# Editing an antibody Fv against a DUF721 domain

An arginine on a helix of the target, a DUF721 domain-containing protein from Actinomycetota, meets both chains of the starting antibody, with a glutamate from each pairing with its charge.

Target sequence: MKKQKGPERINIEENSLGINFKKSEQIKNYFNKSSYPWKNDIVTGPLVNNVFIIYVNSKRLQDVIELESLKIINNIEKKLGFSVNSILVQLQNNQQK

Starting Fv: VH: QVQLLESGAELARPGASVKLSCKASGYTFTDYTMQWVRQRPGQGLEWIGAIYPGDGSTRYSQKFKGKATLTADTSSSTASMQLSSLASEDSAVYYCARYEPFELYWGQGTSVTVSS VL: DIQMTQSPSSLSASLGGKVTITCKANQDIEKYVAWYQHKPGKGPRLLIYYAQKLESGISSRFSGSGSGRDYSFSISNLEPEDAATYYCLQSLSDYKTFGGGTKLEIK

The predicted pose of the binder on its target:
Amino acid sequence: MKKQKGPERINIEENSLGINFKKSEQIKNYFNKSSYPWKNDIVTGPLVNNVFIIYVNSKRLQDVIELESLKIINNIEKKLGFSVNSILVQLQNNQQK
Amino acid sequence: QVQLLESGAELARPGASVKLSCKASGYTFTDYTMQWVRQRPGQGLEWIGAIYPGDGSTRYSQKFKGKATLTADTSSSTASMQLSSLASEDSAVYYCARYEPFELYWGQGTSVTVSS
Amino acid sequence: DIQMTQSPSSLSASLGGKVTITCKANQDIEKYVAWYQHKPGKGPRLLIYYAQKLESGISSRFSGSGSGRDYSFSISNLEPEDAATYYCLQSLSDYKTFGGGTKLEIK
Repeated sequence: MKKQKGPERINIEENSLGINFKKSEQIKNYFNKSSYPWKNDIVTGPLVNNVFIIYVNSKRLQDVIELESLKIINNIEKKLGFSVNSILVQLQNNQQK
Repeated sequence: QVQLLESGAELARPGASVKLSCKASGYTFTDYTMQWVRQRPGQGLEWIGAIYPGDGSTRYSQKFKGKATLTADTSSSTASMQLSSLASEDSAVYYCARYEPFELYWGQGTSVTVSS
Repeated sequence: DIQMTQSPSSLSASLGGKVTITCKANQDIEKYVAWYQHKPGKGPRLLIYYAQKLESGISSRFSGSGSGRDYSFSISNLEPEDAATYYCLQSLSDYKTFGGGTKLEIK
């Protein structure tokens, strides 16, 4: 079950600046098929110069993904067969305090 | 500021039904799952179920299937729980709580008393 | 169904002391556990999430640890306001499960 609407998508310009669109879609599909309980609470961004961007609306989720990023990267590389140097988690402010 | 305002206390007879409401404000109602939890006197917290107002999907604890029915009215930003076939063991404080990863934002609670 | 067995069900401790509460899941819950404080007349208050992460604004006297099926929660340097009931909550599943609770008295 979807538990919340994810953050708004950031439009990505068609003239890629280091974006690997095919690998970006492969990682998106990896998360969609994953068992992470937060998989529906994120929006996957592009893979830019081997840095994969994830957008979140929750500081707690940002902290958890950052804490587990090396494990997540290892899982991605094992499943998909290409390298990911790091995960950049960007917090979008969707909460009014 | 996120606010969840639950309906007032209920007094019911065994076998009756009650409908509890939870009016949300301070956020986009359809963007977050609303969950329901109860606490019977002297007992711990029990998770009842959840509804995602964005698509109307629900989940129920096995214990509360057939007892609780969750609905959401997006035009009034109100989640509701109907409790049917009330018995004395249904006397409790009922909470609505908005989901966020790793946390629930809680309402103040609604007391339901079932007495003959 | 994921079940959470919390112990002890109650305990008493002295001001300035330390207590530890445990929760055991019936399956690996991968650190998706939170710890809540609940006082009568109020909604529960999040203290610890993801087994070990301290919530913003919460005293570092509260801590959590664990992995797999076994999780612990501790309060050090006990203060009078720590008297409350504490719950673990598993968040691995869409079907949430609370532990049975631990009522803490401060003497």

Structures and outcomes here are computed, with each edit's effect inferred from the predicted interface rather than measured. Binder residues are marked VH or VL, unmarked residues are the target's, and numbering is sequential along each chain. Each trial is compared with the parent sequence, the best design up to that point.

Trial 1. As a result of VH P101S, predicted affinity increases. In CDR-H3, VH Pro101 rests against Asp41, Ser58 and Leu61. The serine instead hydrogen-bonds to Gln4 and Ser58, while neighboring VH Glu100 gains a backbone hydrogen bond to Arg60. A small hydroxyl plausibly suits these polar surroundings. The edit joins the parent sequence.

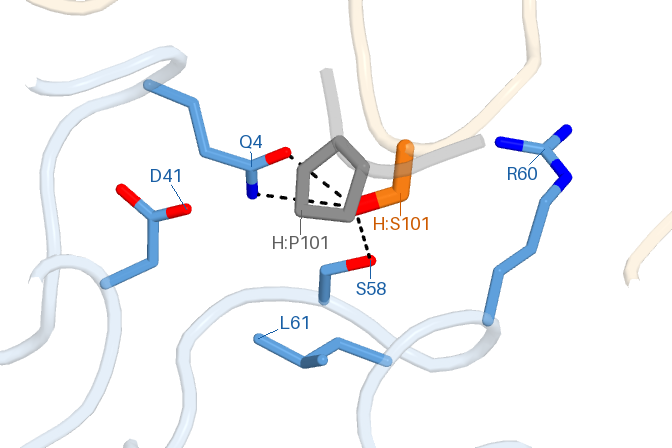
VH P101S beside Gln4, Ser58 and Leu61, with the old side chain gray, the new one orange and target residues blue. In every panel, a dashed line is a polar contact in that particular model; the text goes by what most predictions agree on, which may be fewer bonds.

Trial 2. If the binder takes on VH F102Y, its engagement with the target will likely be impaired. VH Phe102 lies against Val64, whereas the tyrosine leans on Arg60 and VL Tyr49 picks up Val64. The contacts alone do not explain the drop, and the edit is discarded.

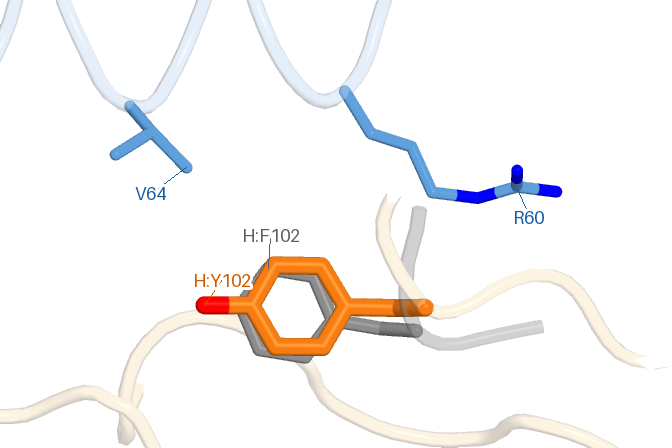
VH F102Y with Arg60 and Val64.

Trial 3. For VL K96L, the predicted binding verdict is unfavorable. The CDR-L3 lysine only grazes Lys3, and the leucine makes no lasting contact. Yet the pose shifts, and VH Asp31, VH Tyr32 and VH Tyr52 lose their hold on the target's N-terminal tail. This position may influence how the Fv sits. The parent sequence stands.

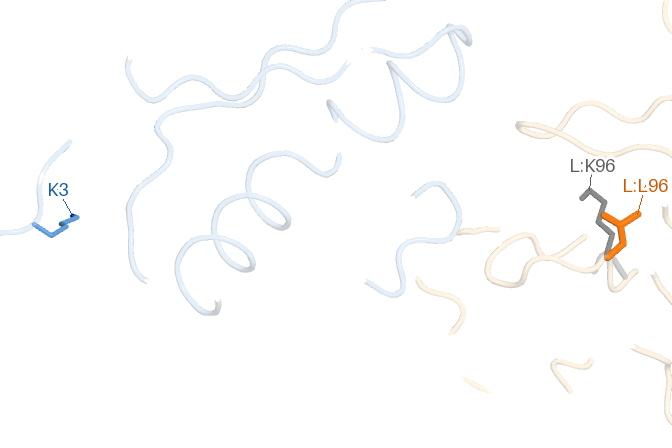
VL K96L near Lys3.

Trial 4. With VH R59W + VL Y32L + VL Q52L in place, the binder is predicted to bind much worse. In the parent sequence, VH Arg59 contacts Met1 and VL Gln52 brushes Leu67, while VL Tyr32 spans Pro37, Trp38 and Val64 and hydrogen-bonds to Trp38. The variant has no reliable pose. The tyrosine has the most to lose, but the three effects cannot be separated, and none of the edits is kept.

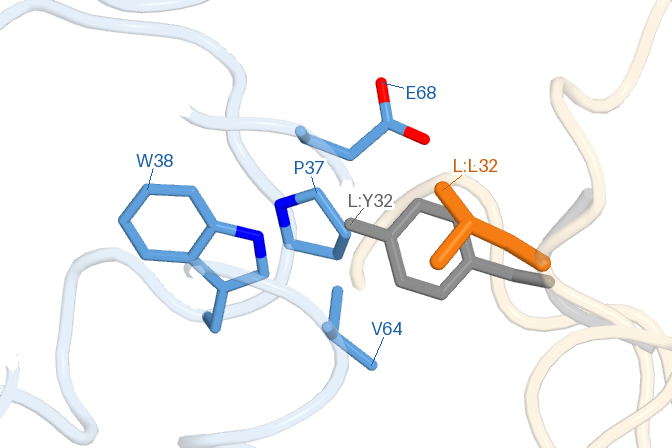
VL Y32L with Pro37, Trp38, Val64 and Glu68.

Trial 5. VL Y50G causes predicted affinity to fall sharply. In CDR-L2, VL Tyr50 lies along the helix over Val64, Leu67 and Glu68, hydrogen-bonding to the glutamate. Glycine offers neither a ring to cover that surface nor a hydroxyl, which probably explains why no dependable pose emerges. The tyrosine stays.

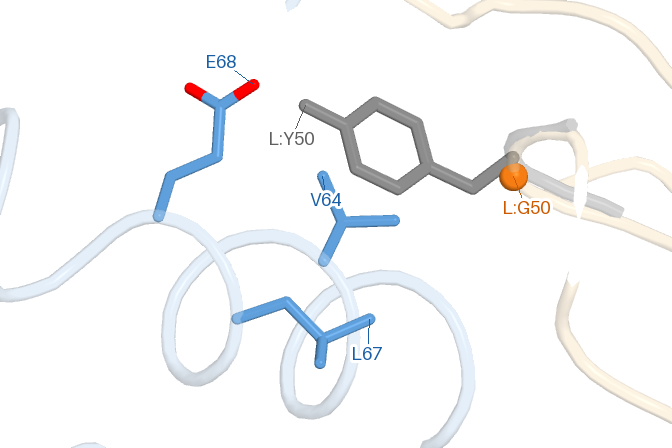
VL Y50G, overlaid on the parent sequence's pose, with Val64, Leu67 and Glu68.

Trial 6. If the binder takes on VL L92R, its engagement will likely be enhanced. The CDR-L3 leucine hardly reaches Pro37, while the arginine hydrogen-bonds to the backbone of Ser35. A long donor side chain seems to make better use of this loop. The edit is carried forward alongside VH Ser101.

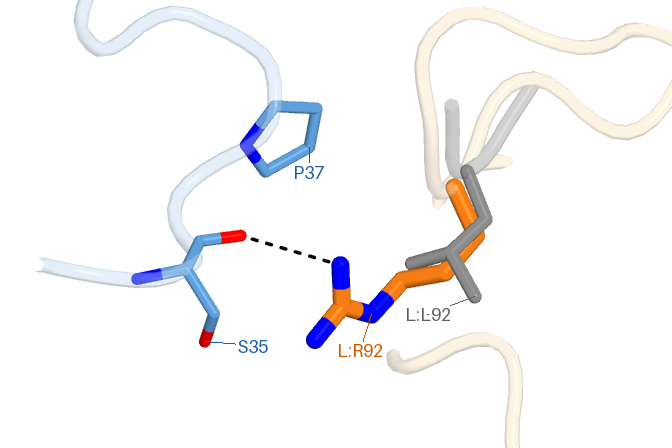
VL L92R with Ser35 and Pro37.

Trial 7. Looking at VH S101R + VL Y50V + VL R92T, the predicted verdict is strongly unfavorable. The edits remove the side chains that hydrogen-bond to Ser58, Glu68 and Ser35, and the model cannot place the variant with confidence. Losing VL Tyr50 may be enough, given trial 5, though an arginine near Arg60 could also be repelled. All three are dropped.

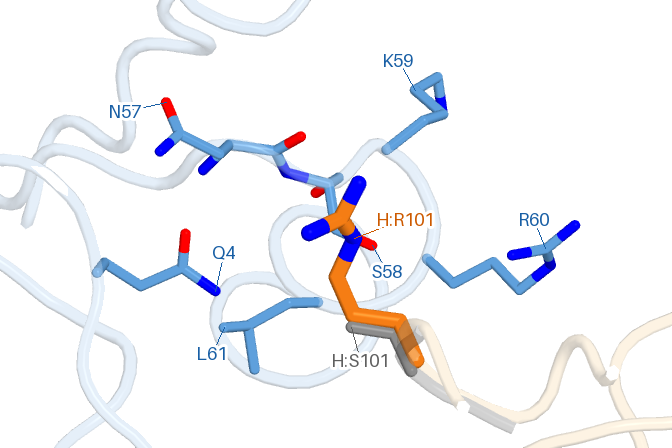
VH S101R, overlaid on the parent sequence's pose, with Gln4, Ser58, Lys59 and Arg60.

Trial 8. With VH F102Y added to the updated parent sequence, the binder is expected to bind worse. This time the tyrosine keeps the phenylalanine's contact with Val64 and adds Arg60, so lost packing does not account for the result. The phenylalanine is retained.

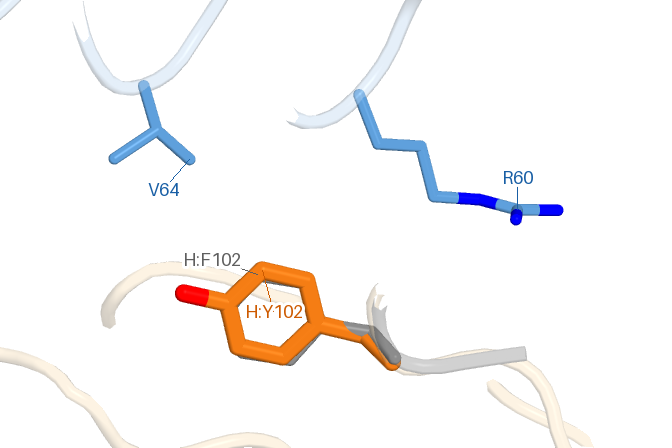
VH F102Y beside Arg60 and Val64.

Trial 9. After VH D31Q + VH S101Q + VL R92I, predicted affinity roughly holds. The pose shifts. VH Gln31 loses the aspartate's faint contact with Lys3 and Lys5, and VL Ile92 gives up the Ser35 bond to skim Pro37. VH Gln101 trades the Ser58 bond for hydrogen bonds to Asp41 and, through the backbone, Arg60, and it rests on Leu61. Gains and losses may cancel. The parent sequence is unchanged.

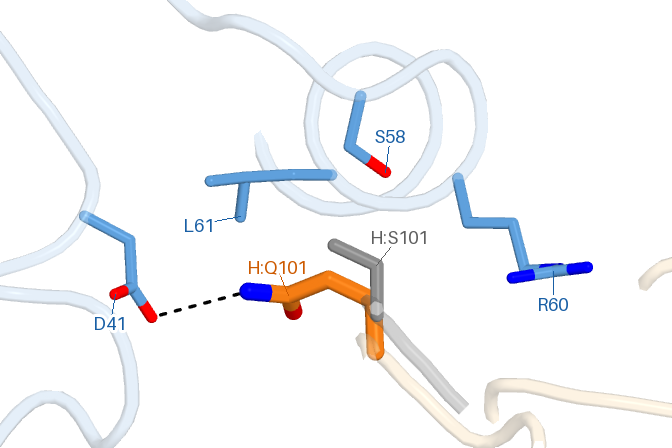
VH S101Q with Asp41, Ser58, Arg60 and Leu61.

Trial 10. If the binder takes on VH S101G, its engagement will likely weaken. The serine's hydrogen bond to Ser58 gives way to a backbone bond with Arg60. Having no side chain probably leaves this spot underfilled and CDR-H3 more flexible. The edit is set aside.

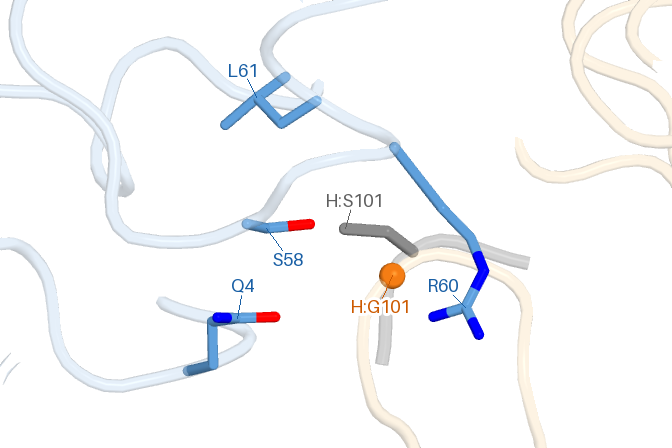
VH S101G with Gln4, Ser58, Arg60 and Leu61.

Trial 11. For VH S101P + VH F102Y + VL K96W, the predicted verdict is favorable. The restored proline swaps the Ser58 hydrogen bond for packing against Gln4 and Ser58, plus a backbone bond to Arg60. VH Tyr102 stays on Val64, and VL Trp96 grazes Lys3, where the lysine had no lasting contact. Elsewhere, VL Tyr32 gains a hydrogen bond to Glu68 and VL Tyr49 reaches Val64. Both VH residues fared worse in earlier single comparisons, so context appears to matter, but no trial isolates the tryptophan. All three enter the parent sequence.

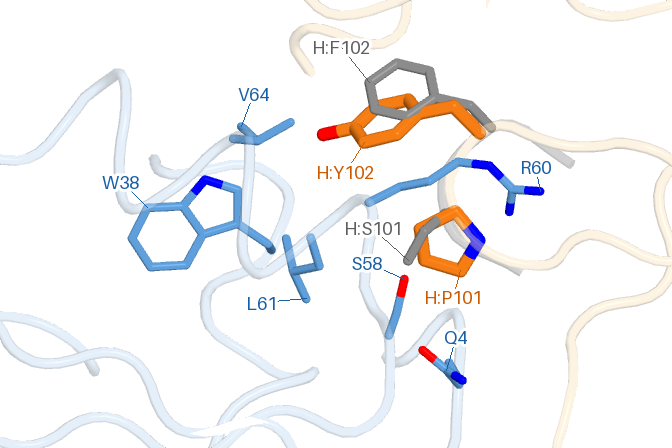
VH S101P + VH F102Y with Gln4, Ser58, Arg60 and Val64.

Trial 12. With VH T33Y in place, the binder is expected to bind worse. In CDR-H1, VH Thr33 nestles against Lys3, and their backbones hydrogen-bond. The tyrosine merely brushes Asn40 in a shifted pose, and VH Asp31 loses its backbone bond with Lys5. The ring is probably too bulky to let the tail lie close. The threonine stays.

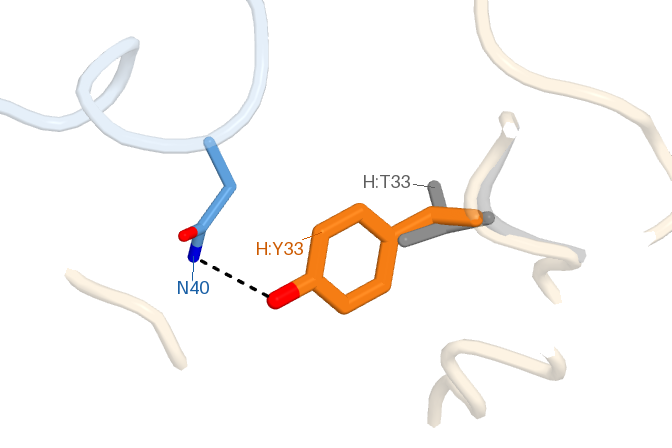
VH T33Y near Asn40, with the previous binder overlaid on the new pose.

Trial 13. As a result of VH D31N + VH Y52E + VL Y32M, predicted affinity drops steeply. The two VH positions lose steady contact with the tail, having held Lys5 and Lys2 through Gln4, respectively. VL Met32 keeps only Pro37, giving up Val64 and the tyrosine's hydrogen bonds to Trp38 and Glu68. The pose shifts, and new salt bridges to Arg60 and Glu68 apparently cannot compensate. No single edit can be blamed, and none is kept.

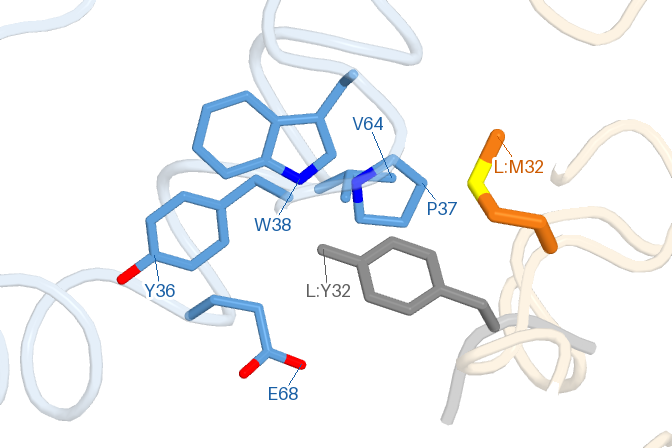
VL Y32M with Pro37, Trp38, Val64 and Glu68.

Trial 14. If the binder takes on VL Y32I, its engagement will likely be severely impaired. The CDR-L1 tyrosine bridges the Pro37–Trp38 loop and the helix at Val64 and Glu68. Isoleucine reaches only Pro37, and the salt bridge from VL Glu30 to Lys71 also goes. This lone edit suggests that hydrophobicity cannot replace the ring's reach and its hydroxyl. It is discarded.

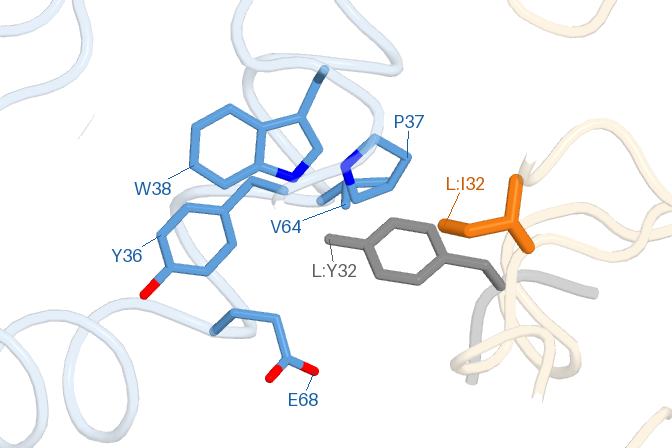
VL Y32I with Pro37, Trp38, Val64 and Glu68.

Trial 15. Looking at VH T33Q + VL Y32L + VL D94T, the predicted verdict is highly unfavorable. In a shifted pose, VH Gln33 leaves Lys3 to hydrogen-bond with Asp41, and VL Leu32 only skims Pro37 and Val64. VL Thr94 settles on Pro37, losing the aspartate's salt bridge to Lys3 and hydrogen bond to the Met1 backbone. The result fits trials 12 and 14, though each edit's share is unknown. The parent sequence stands.

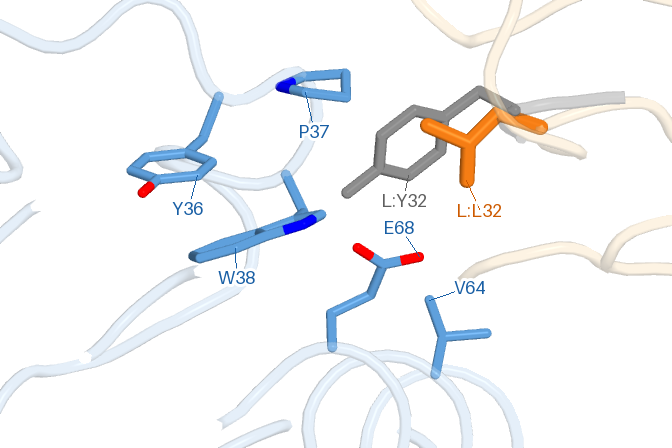
VL Y32L beside Pro37, Trp38, Val64 and Glu68.

Trial 16. With VL Y49W + VL K53F + VL S93A in place, the binder is predicted to bind far worse. Framework residue VL Tyr49 sits against Arg60 and Val64 and hydrogen-bonds to Asp63, which VL Lys53 also contacts. VL Ser93 just brushes Lys3. No trustworthy pose is found for the variant. Larger or greasier groups may suit the acidic Asp63 poorly, but the edits are not tested separately. All are dropped.

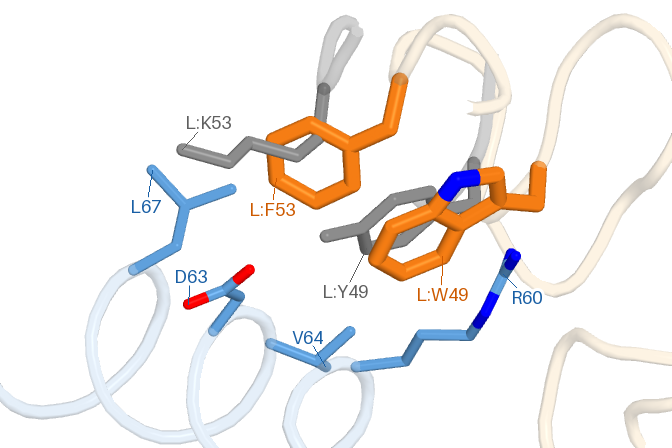
VL Y49W + VL K53F with Arg60, Asp63, Val64 and Leu67.

The best design is the one from trial 11, which differs from the start by VH F102Y + VL L92R + VL K96W. It is predicted to bind far better than the starting Fv, with a confidently modelled interface.

Final sequence: VH: QVQLLESGAELARPGASVKLSCKASGYTFTDYTMQWVRQRPGQGLEWIGAIYPGDGSTRYSQKFKGKATLTADTSSSTASMQLSSLASEDSAVYYCARYEPYELYWGQGTSVTVSS VL: DIQMTQSPSSLSASLGGKVTITCKANQDIEKYVAWYQHKPGKGPRLLIYYAQKLESGISSRFSGSGSGRDYSFSISNLEPEDAATYYCLQSRSDYWTFGGGTKLEIK

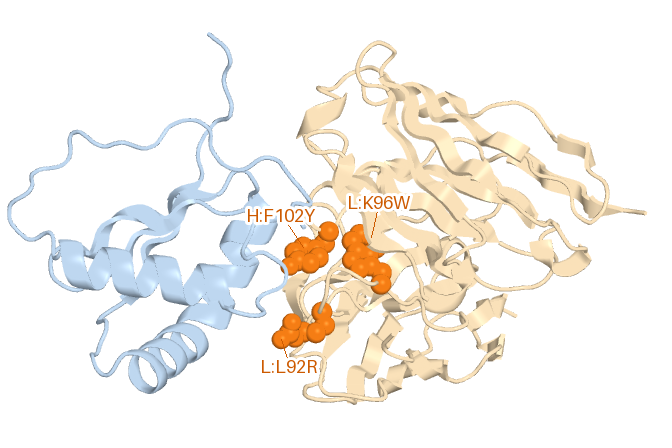
The final complex, with the target pale blue, the binder pale orange and side chains that differ from the start as orange spheres.

For this target, the predictions favor tyrosines along the helix, where rings can cover Val64 and Leu67 while hydroxyls meet acidic neighbors. The evidence is clearest for VL Tyr32, which also reaches Trp38, and VL Tyr50. VL Tyr49 plays a similar role at Asp63, though it is never edited alone. Arg60 is met by VL Glu55 and CDR-H3, and the Ser35 loop favors a long donor such as VL Arg92.

The lysine-rich tail appears to want backbone pairing with VH Asp31 and a compact VH Thr33, along with an aromatic at VH Tyr52 and an acid at VL Asp94. VH Pro101, VH Tyr102 and VL Trp96 are supported only as a set. The predictions argue against aliphatic replacements for VL Tyr32, stripping away VL Tyr50, bulk at VH position 33 and glycine at VH position 101.